# Editing a nanobody against an Achromobacter DUF6984 family protein

The nanobody covered a face of the Achromobacter DUF6984 family protein made of beta strands and their flanking loops. This surface mixed leucines and aromatic rings with several acidic side chains and a lysine.

Target sequence: MMRKLRAAEIGFLKKMIECSGCERKISWPLEDLLVEEMDDGDMGSLSFVSEKSCRALGEDIAKTEFFDKDGILVLVTLSLDNYGDLFEMDVWKTDFSRLIAFPIV

Starting nanobody: QVQLVQSGGGLVQAGGSLRLSCAASVRDFSGYIFGWYRQAPGKQRELVADITTRGTTLYADSGKGRFTISRDNAKNTVYLQMNRLKPEDTAVYYCHARVKYSLEDQAWGQGTQVTVSS

Every structure and every change in binding came from prediction, with nothing measured. Residues were numbered sequentially along each chain, without an antibody numbering scheme. Each mutant was made from and compared with the template, meaning the best design up to that point.

## 1. D50W

D50W made predicted binding weaker. In CDR2, D50 had formed a salt bridge with target K63 and rested against target L75. The mutant could not be placed reliably, so its contacts were unknown. Tryptophan removed the charge and added bulk, and either could have caused the loss.

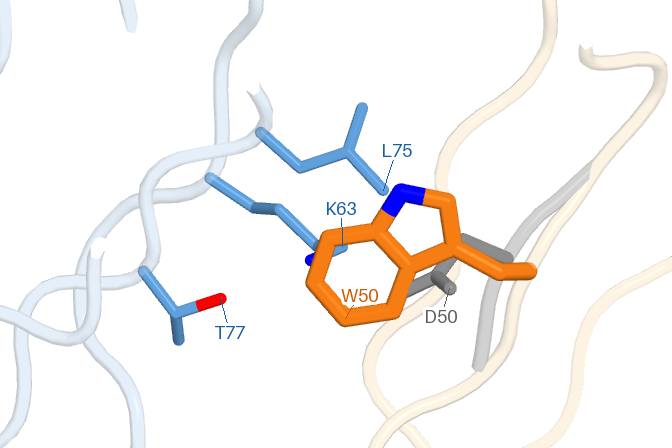
D50W laid onto the template's pose near target K63, L75 and T77, with the old side chain gray, the new one orange and target residues blue. The close-ups each come from a single predicted structure, whose polar contacts are dashed; a bond that most other predictions lack is treated as absent in the text.

## 2. D50G, L58K and Y101F

Evaluated D50G, L58K and Y101F together. Predicted verdict: a large loss. Binder L58 had lain across target K63, T64 and E65, while Y101 in CDR3 had hydrogen-bonded to target E88. The edits removed that tyrosine's hydroxyl and the binder's D50 carboxylate, and put a positive charge where it might repel target K63. No dependable pose emerged, and no single edit could be blamed.

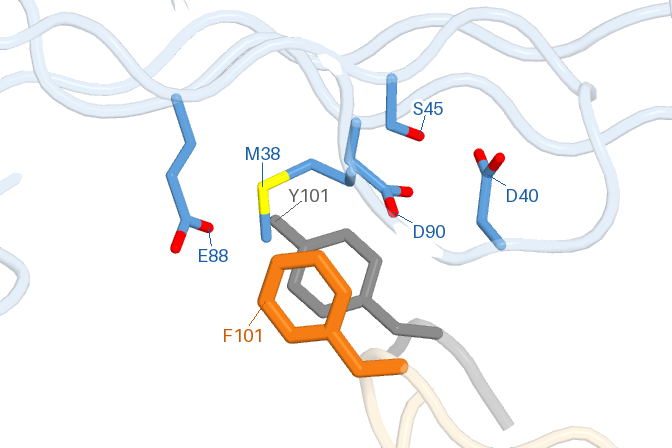
Y101F laid onto the template's pose near target M38, S45 and E88.

## 3. T56V

The computed verdict on T56V was sharply reduced binding. T56 in CDR2 had hydrogen-bonded to target D60 and touched target K63, whereas the mutant's placement was uncertain. Valine has nearly the shape of threonine, with a methyl replacing the hydroxyl, so the missing hydrogen bond was the likely cause.

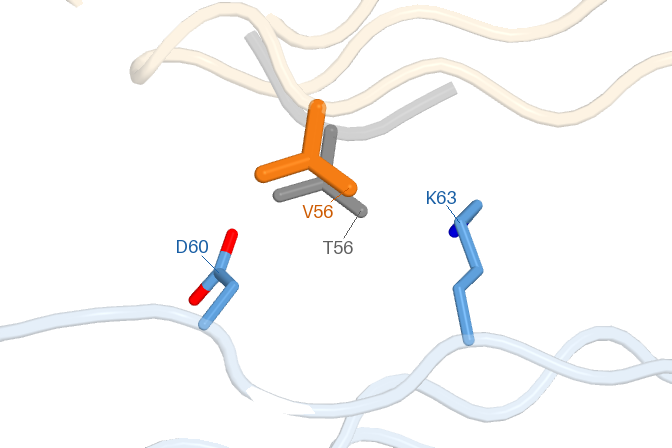
T56V beside target D60 and K63.

## 4. L58A

In the model, L58A rendered the binder about as sticky toward the target as before. Alanine still touched target K63 but no longer reached T64 or E65 on that strand. Binder Y37 gained a hydrogen bond to target W92, among other small shifts. Either the leucine contributed little here or those shifts compensated. The starting design remained the template.

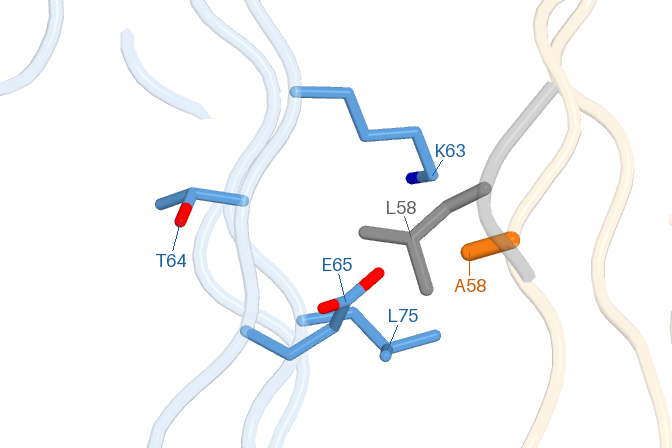
L58A beside target K63, T64, E65 and L75.

## 5. L58F, R98G and L103G

The binder with L58F, R98G and L103G was a far weaker predicted hit than the template. R98 in CDR3 had paired with target D90 and leaned on target W92, while binder L103 had only grazed the surface. The mutant found no convincing pose. Losing the salt bridge or loosening CDR3 with two glycines might explain this, and the phenylalanine's own effect could not be separated.

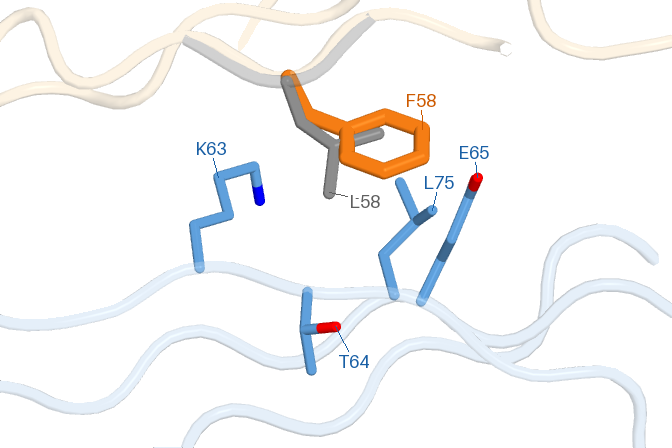
L58F laid onto the template's pose near target K63, T64, E65 and L75.

## 6. K100R

The K100R change seemed to help predicted binding. In CDR3, the lysine had formed a salt bridge with target E88 and touched target D90. Arginine kept the bridge and lay against target L57 instead, while binder Y101 lost contact with target S45. The longer side chain, with its flat charged tip, probably served the acid and the leucine at once. This mutant became the template.

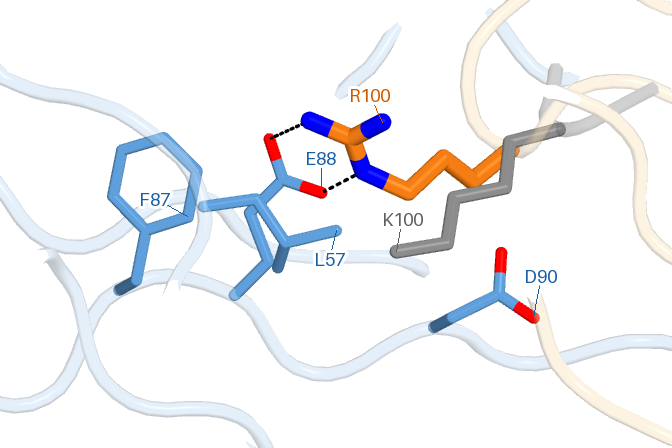
K100R among target L57, F87, E88 and D90.

## 7. L103R

L103R made predicted binding stronger. In the updated template, this CDR3 leucine had touched target D40 and W92, whereas arginine lay against target F96. Binder Y37 moved from target T94 to W92, and binder L47 and W108 each gave up a contact. A positive charge may have suited the acidic surroundings, but the contacts offered no clear explanation. L103R joined K100R in the template.

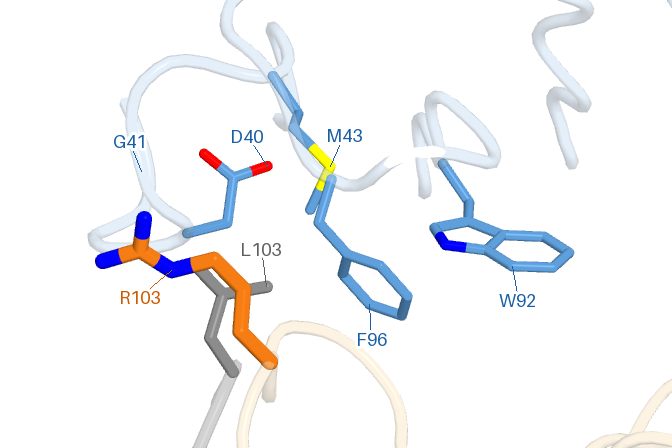
L103R near target D40, W92 and F96.

## 8. T56A, R100I and Y101F

Evaluated T56A, R100I and Y101F. Predicted verdict: a heavy loss. The edits removed the hydroxyl that had bonded to target D60, along with the charge and hydroxyl that had engaged target E88. No trustworthy pose remained, consistent with these acids needing polar partners, though each edit's share was unknown.

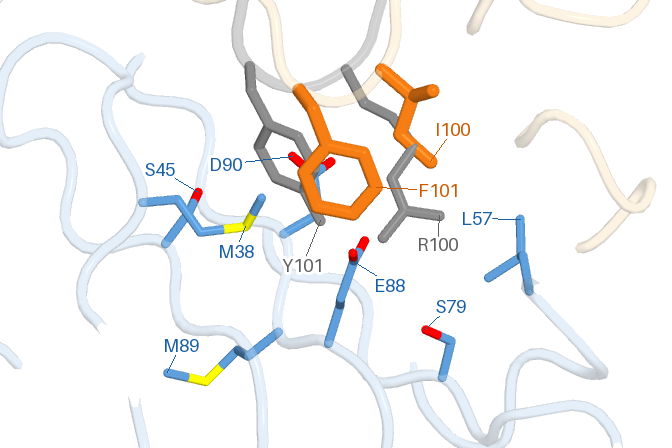
Y101F and R100I laid onto the template's pose near target M38, L57, E88 and D90.

## 9. R54N, R98Y and S102N

The modelled verdict on R54N, R98Y and S102N was greatly reduced binding. R54 in CDR2 had hydrogen-bonded to the backbone of target L57 and G58, and binder S102 had only brushed target F96. Neither asparagine held a lasting contact. Binder Y98 stayed against target W92 and hydrogen-bonded to target K63, but the salt bridge to target D90 was gone. The whole pose shifted, perhaps because both arginine anchors had been removed.

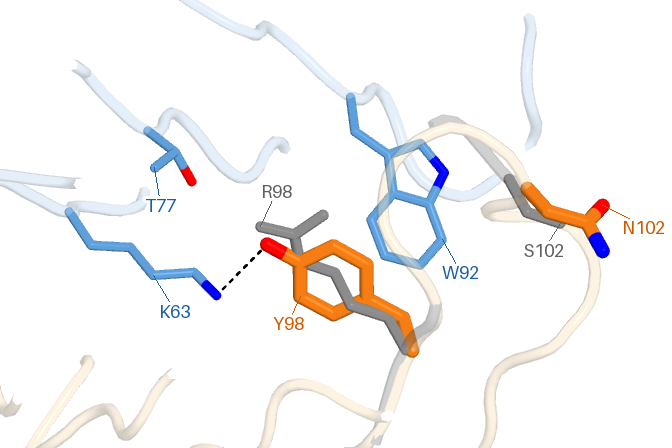
R98Y and S102N near target K63, T77 and W92, with the old binder laid onto the new pose.

## 10. L58K, R100Y and Y101S

Together, L58K, R100Y and Y101S rendered the binder much less sticky in the prediction. They removed the charge facing target E88 and the ring resting on target M38 and S45, and again set a lysine near target K63. Any of these could have mattered, and the mutant's position was too uncertain to show new contacts.

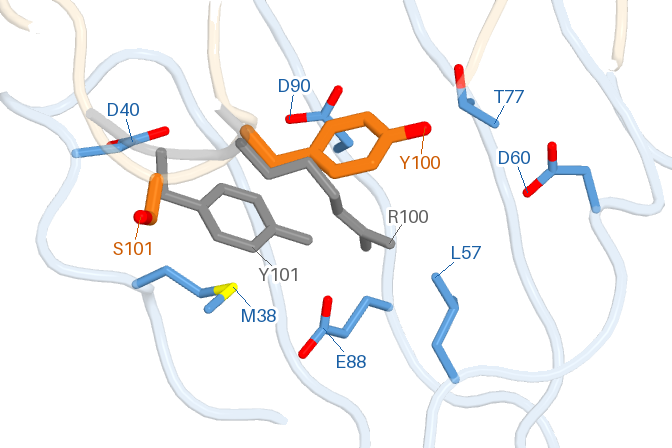
R100Y and Y101S laid onto the template's pose near target M38, L57, E88 and D90.

## 11. R54H

The binder with R54H was a much weaker predicted hit than the template. Histidine still touched target L57 and hydrogen-bonded to the backbone of target G58, but lost the backbone bond to target L57 and the contact with target D60. This loop apparently favored arginine's reach, charge and multiple hydrogen-bond donors.

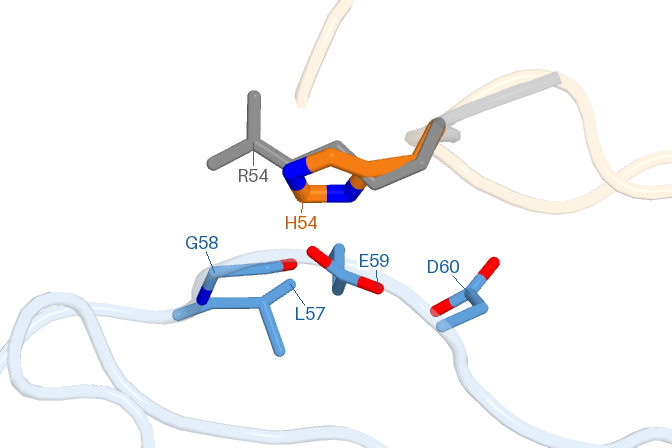
R54H beside target L57, G58, E59 and D60.

## 12. R100I

The R100I change seemed to hurt predicted binding badly. Arginine had contacted both L57 and E88 on the target, and the mutant had no settled pose. Isoleucine could in principle pack against a leucine but offered nothing to a carboxylate, suggesting that hydrophobic contact alone was insufficient.

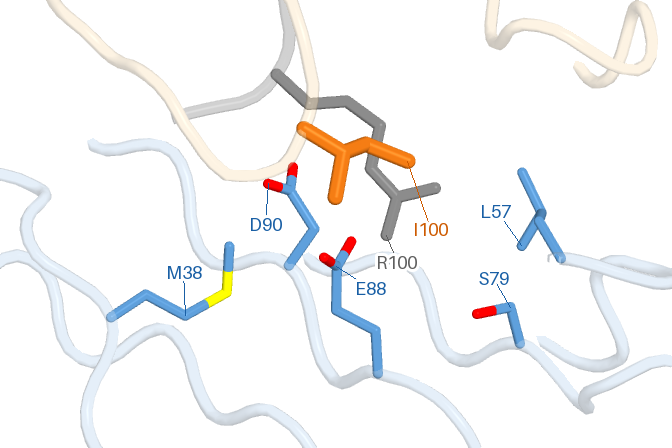
R100I near target L57, E88 and D90.

## 13. I33H

I33H made predicted binding far weaker. At this CDR1 position, both side chains only skimmed target D90, and binder R103 even gained a hydrogen bond to the backbone of target F96. The contacts did not explain the loss.

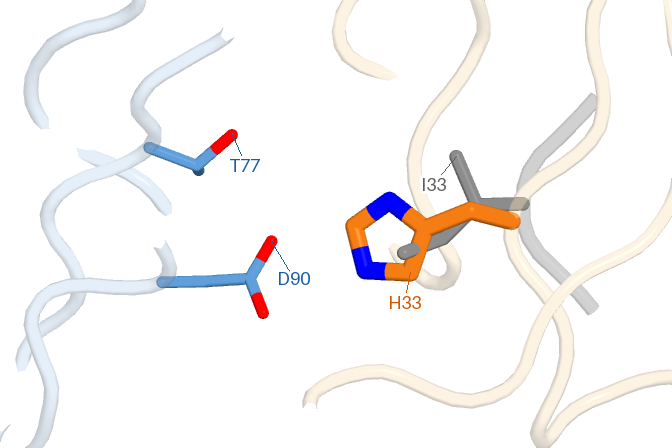
I33H near target T77 and D90.

## 14. R98K, Y101F and R103F

Evaluated R98K, Y101F and R103F. Computed verdict: a large loss. These CDR3 edits shortened the partner of target D90, removed a hydroxyl bonded to target E88 and took the charge from the residue lying on target F96. Without a reliable pose, their effects could not be untangled.

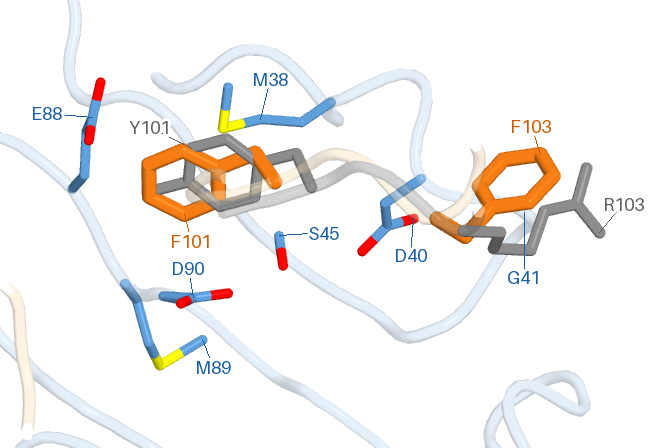
Y101F and R103F near target M38, D40, S45 and E88.

## 15. R100H

The predicted verdict on R100H was much reduced binding. Histidine stayed against target L57, but a hydrogen bond replaced the salt bridge to target E88. Binder R54 also stopped packing against target L57, while binder L47 gained contacts. Since histidine is mostly neutral at physiological pH, the result suggested that position 100 needed a full positive charge.

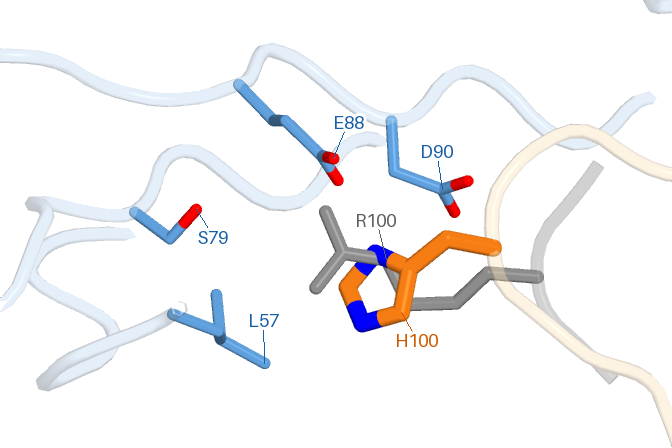
R100H among target L57, S79, E88 and D90.

## 16. R54E

As modelled, R54E rendered the binder far less sticky toward the target. Glutamate still touched target L57 and D60, but lost the backbone hydrogen bonds and placed one acid beside another. Binder R100 also left target L57 and E88 to pair with target D60, so the charge reversal appeared to disturb CDR3 as well.

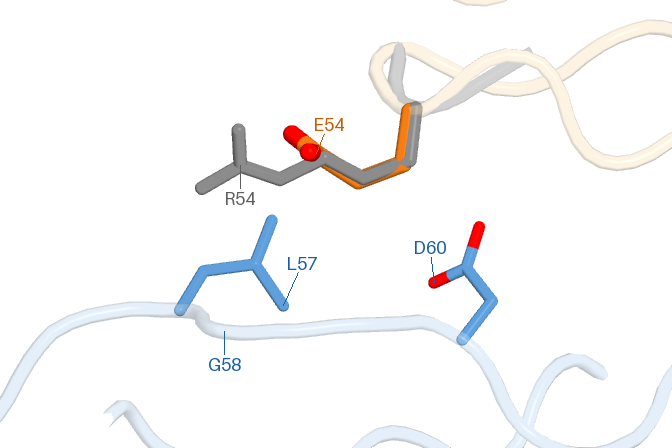
R54E beside target L57, G58 and D60.

## 17. R100Q

The binder with R100Q was a far weaker computed hit than the template. Glutamine is long and polar but could not reproduce the salt bridge to target E88, and no clear pose was found. As with isoleucine and histidine, lost charge was the simplest explanation.

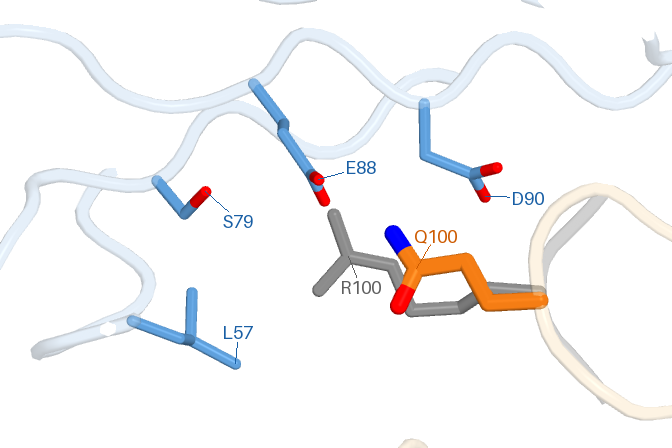
R100Q near target L57, S79, E88 and D90.

## 18. I33S, T52R and L58F

The combination of I33S, T52R and L58F seemed to help predicted binding. T52 in CDR2 had hydrogen-bonded to target D60 and touched target K63. Arginine instead reached across the target's strands, forming a salt bridge with D90 and hydrogen bonds to T77 and the backbones of L75 and D90. Binder F58 kept contact with target K63 and exchanged target T64 and E65 for L75 and T77.

Binder S33 made no persistent contact, though its small size may have left room for the arginine. The new polar network and aromatic packing plausibly worked together, but this mutant isolated neither. All three edits entered the template.

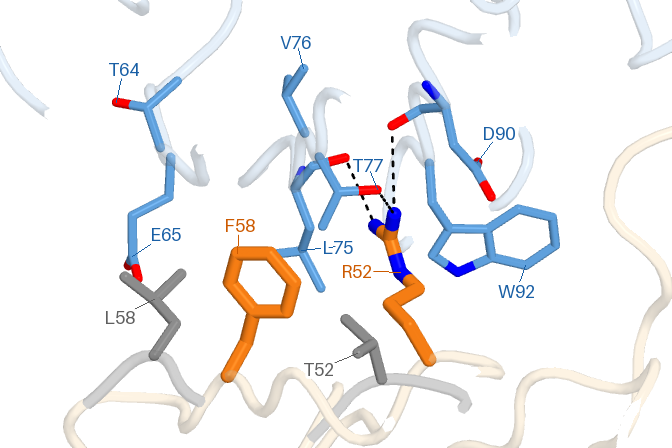
T52R and L58F near target E65, L75, T77 and D90.

## 19. F58L

F58L made predicted binding far weaker. Phenylalanine had covered target K63, L75 and T77, and restoring leucine left the binder without a dependable pose. The ring therefore mattered in this template, although leucine and alanine had been about equal in the starting design. Its value may have depended on the arrangement around binder R52. F58 was retained.

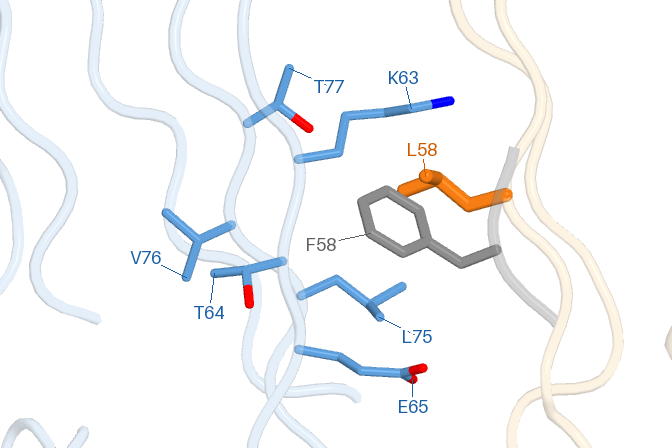
F58L beside target K63, E65, L75 and T77.

## The resulting design

Mutant 18 was the best overall, carrying I33S, T52R, L58F, K100R and L103R. Its predicted binding was far better than the starting design's, and its interface was modelled with confidence.

Final nanobody: QVQLVQSGGGLVQAGGSLRLSCAASVRDFSGYSFGWYRQAPGKQRELVADIRTRGTTFYADSGKGRFTISRDNAKNTVYLQMNRLKPEDTAVYYCHARVRYSREDQAWGQGTQVTVSS

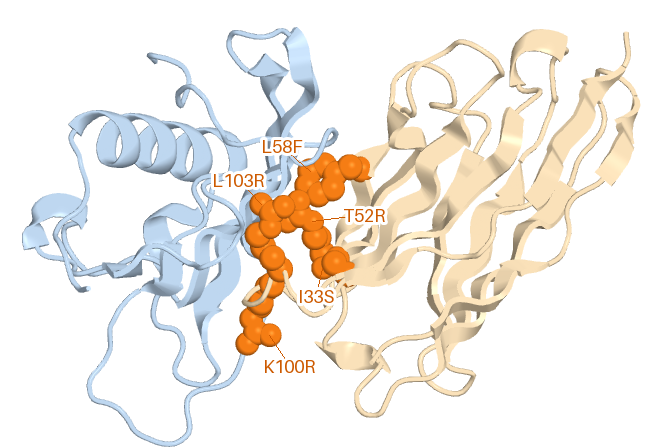
The whole final complex, with the target pale blue, the binder pale orange and side chains that differ from the start as orange spheres.

## What this target wants from a binder

The predictions favored long, positive side chains facing the target's acids and exposed backbone. At binder position 100, arginine paired with target E88 and outperformed lysine. Binder R54 held the target loop from L57 to D60. Binder R52, never tested alone, engaged target T77 and D90, while binder R98 ended up against target W92 without its earlier salt bridge. Arginine was also preferred to leucine at position 103, which finally lay against target D40.

Alongside these charges, the models favored a hydroxyl at binder position 56 for target D60 and, in the final setting, phenylalanine at 58 over target K63, L75 and T77. Binder Y101 covered target M38, but was only edited in combinations, so its own importance stayed uncertain. The unedited binder residues Y37, L47, H96 and W108 covered the target patch of L75, W92, T94 and F96.

The predictions argued against neutral residues at binder position 100, histidine or an acid at 54, valine at 56, tryptophan at 50 and histidine at 33. Similar shape or polarity was generally a poor substitute for the charge or hydrogen bond that a target acid had been receiving.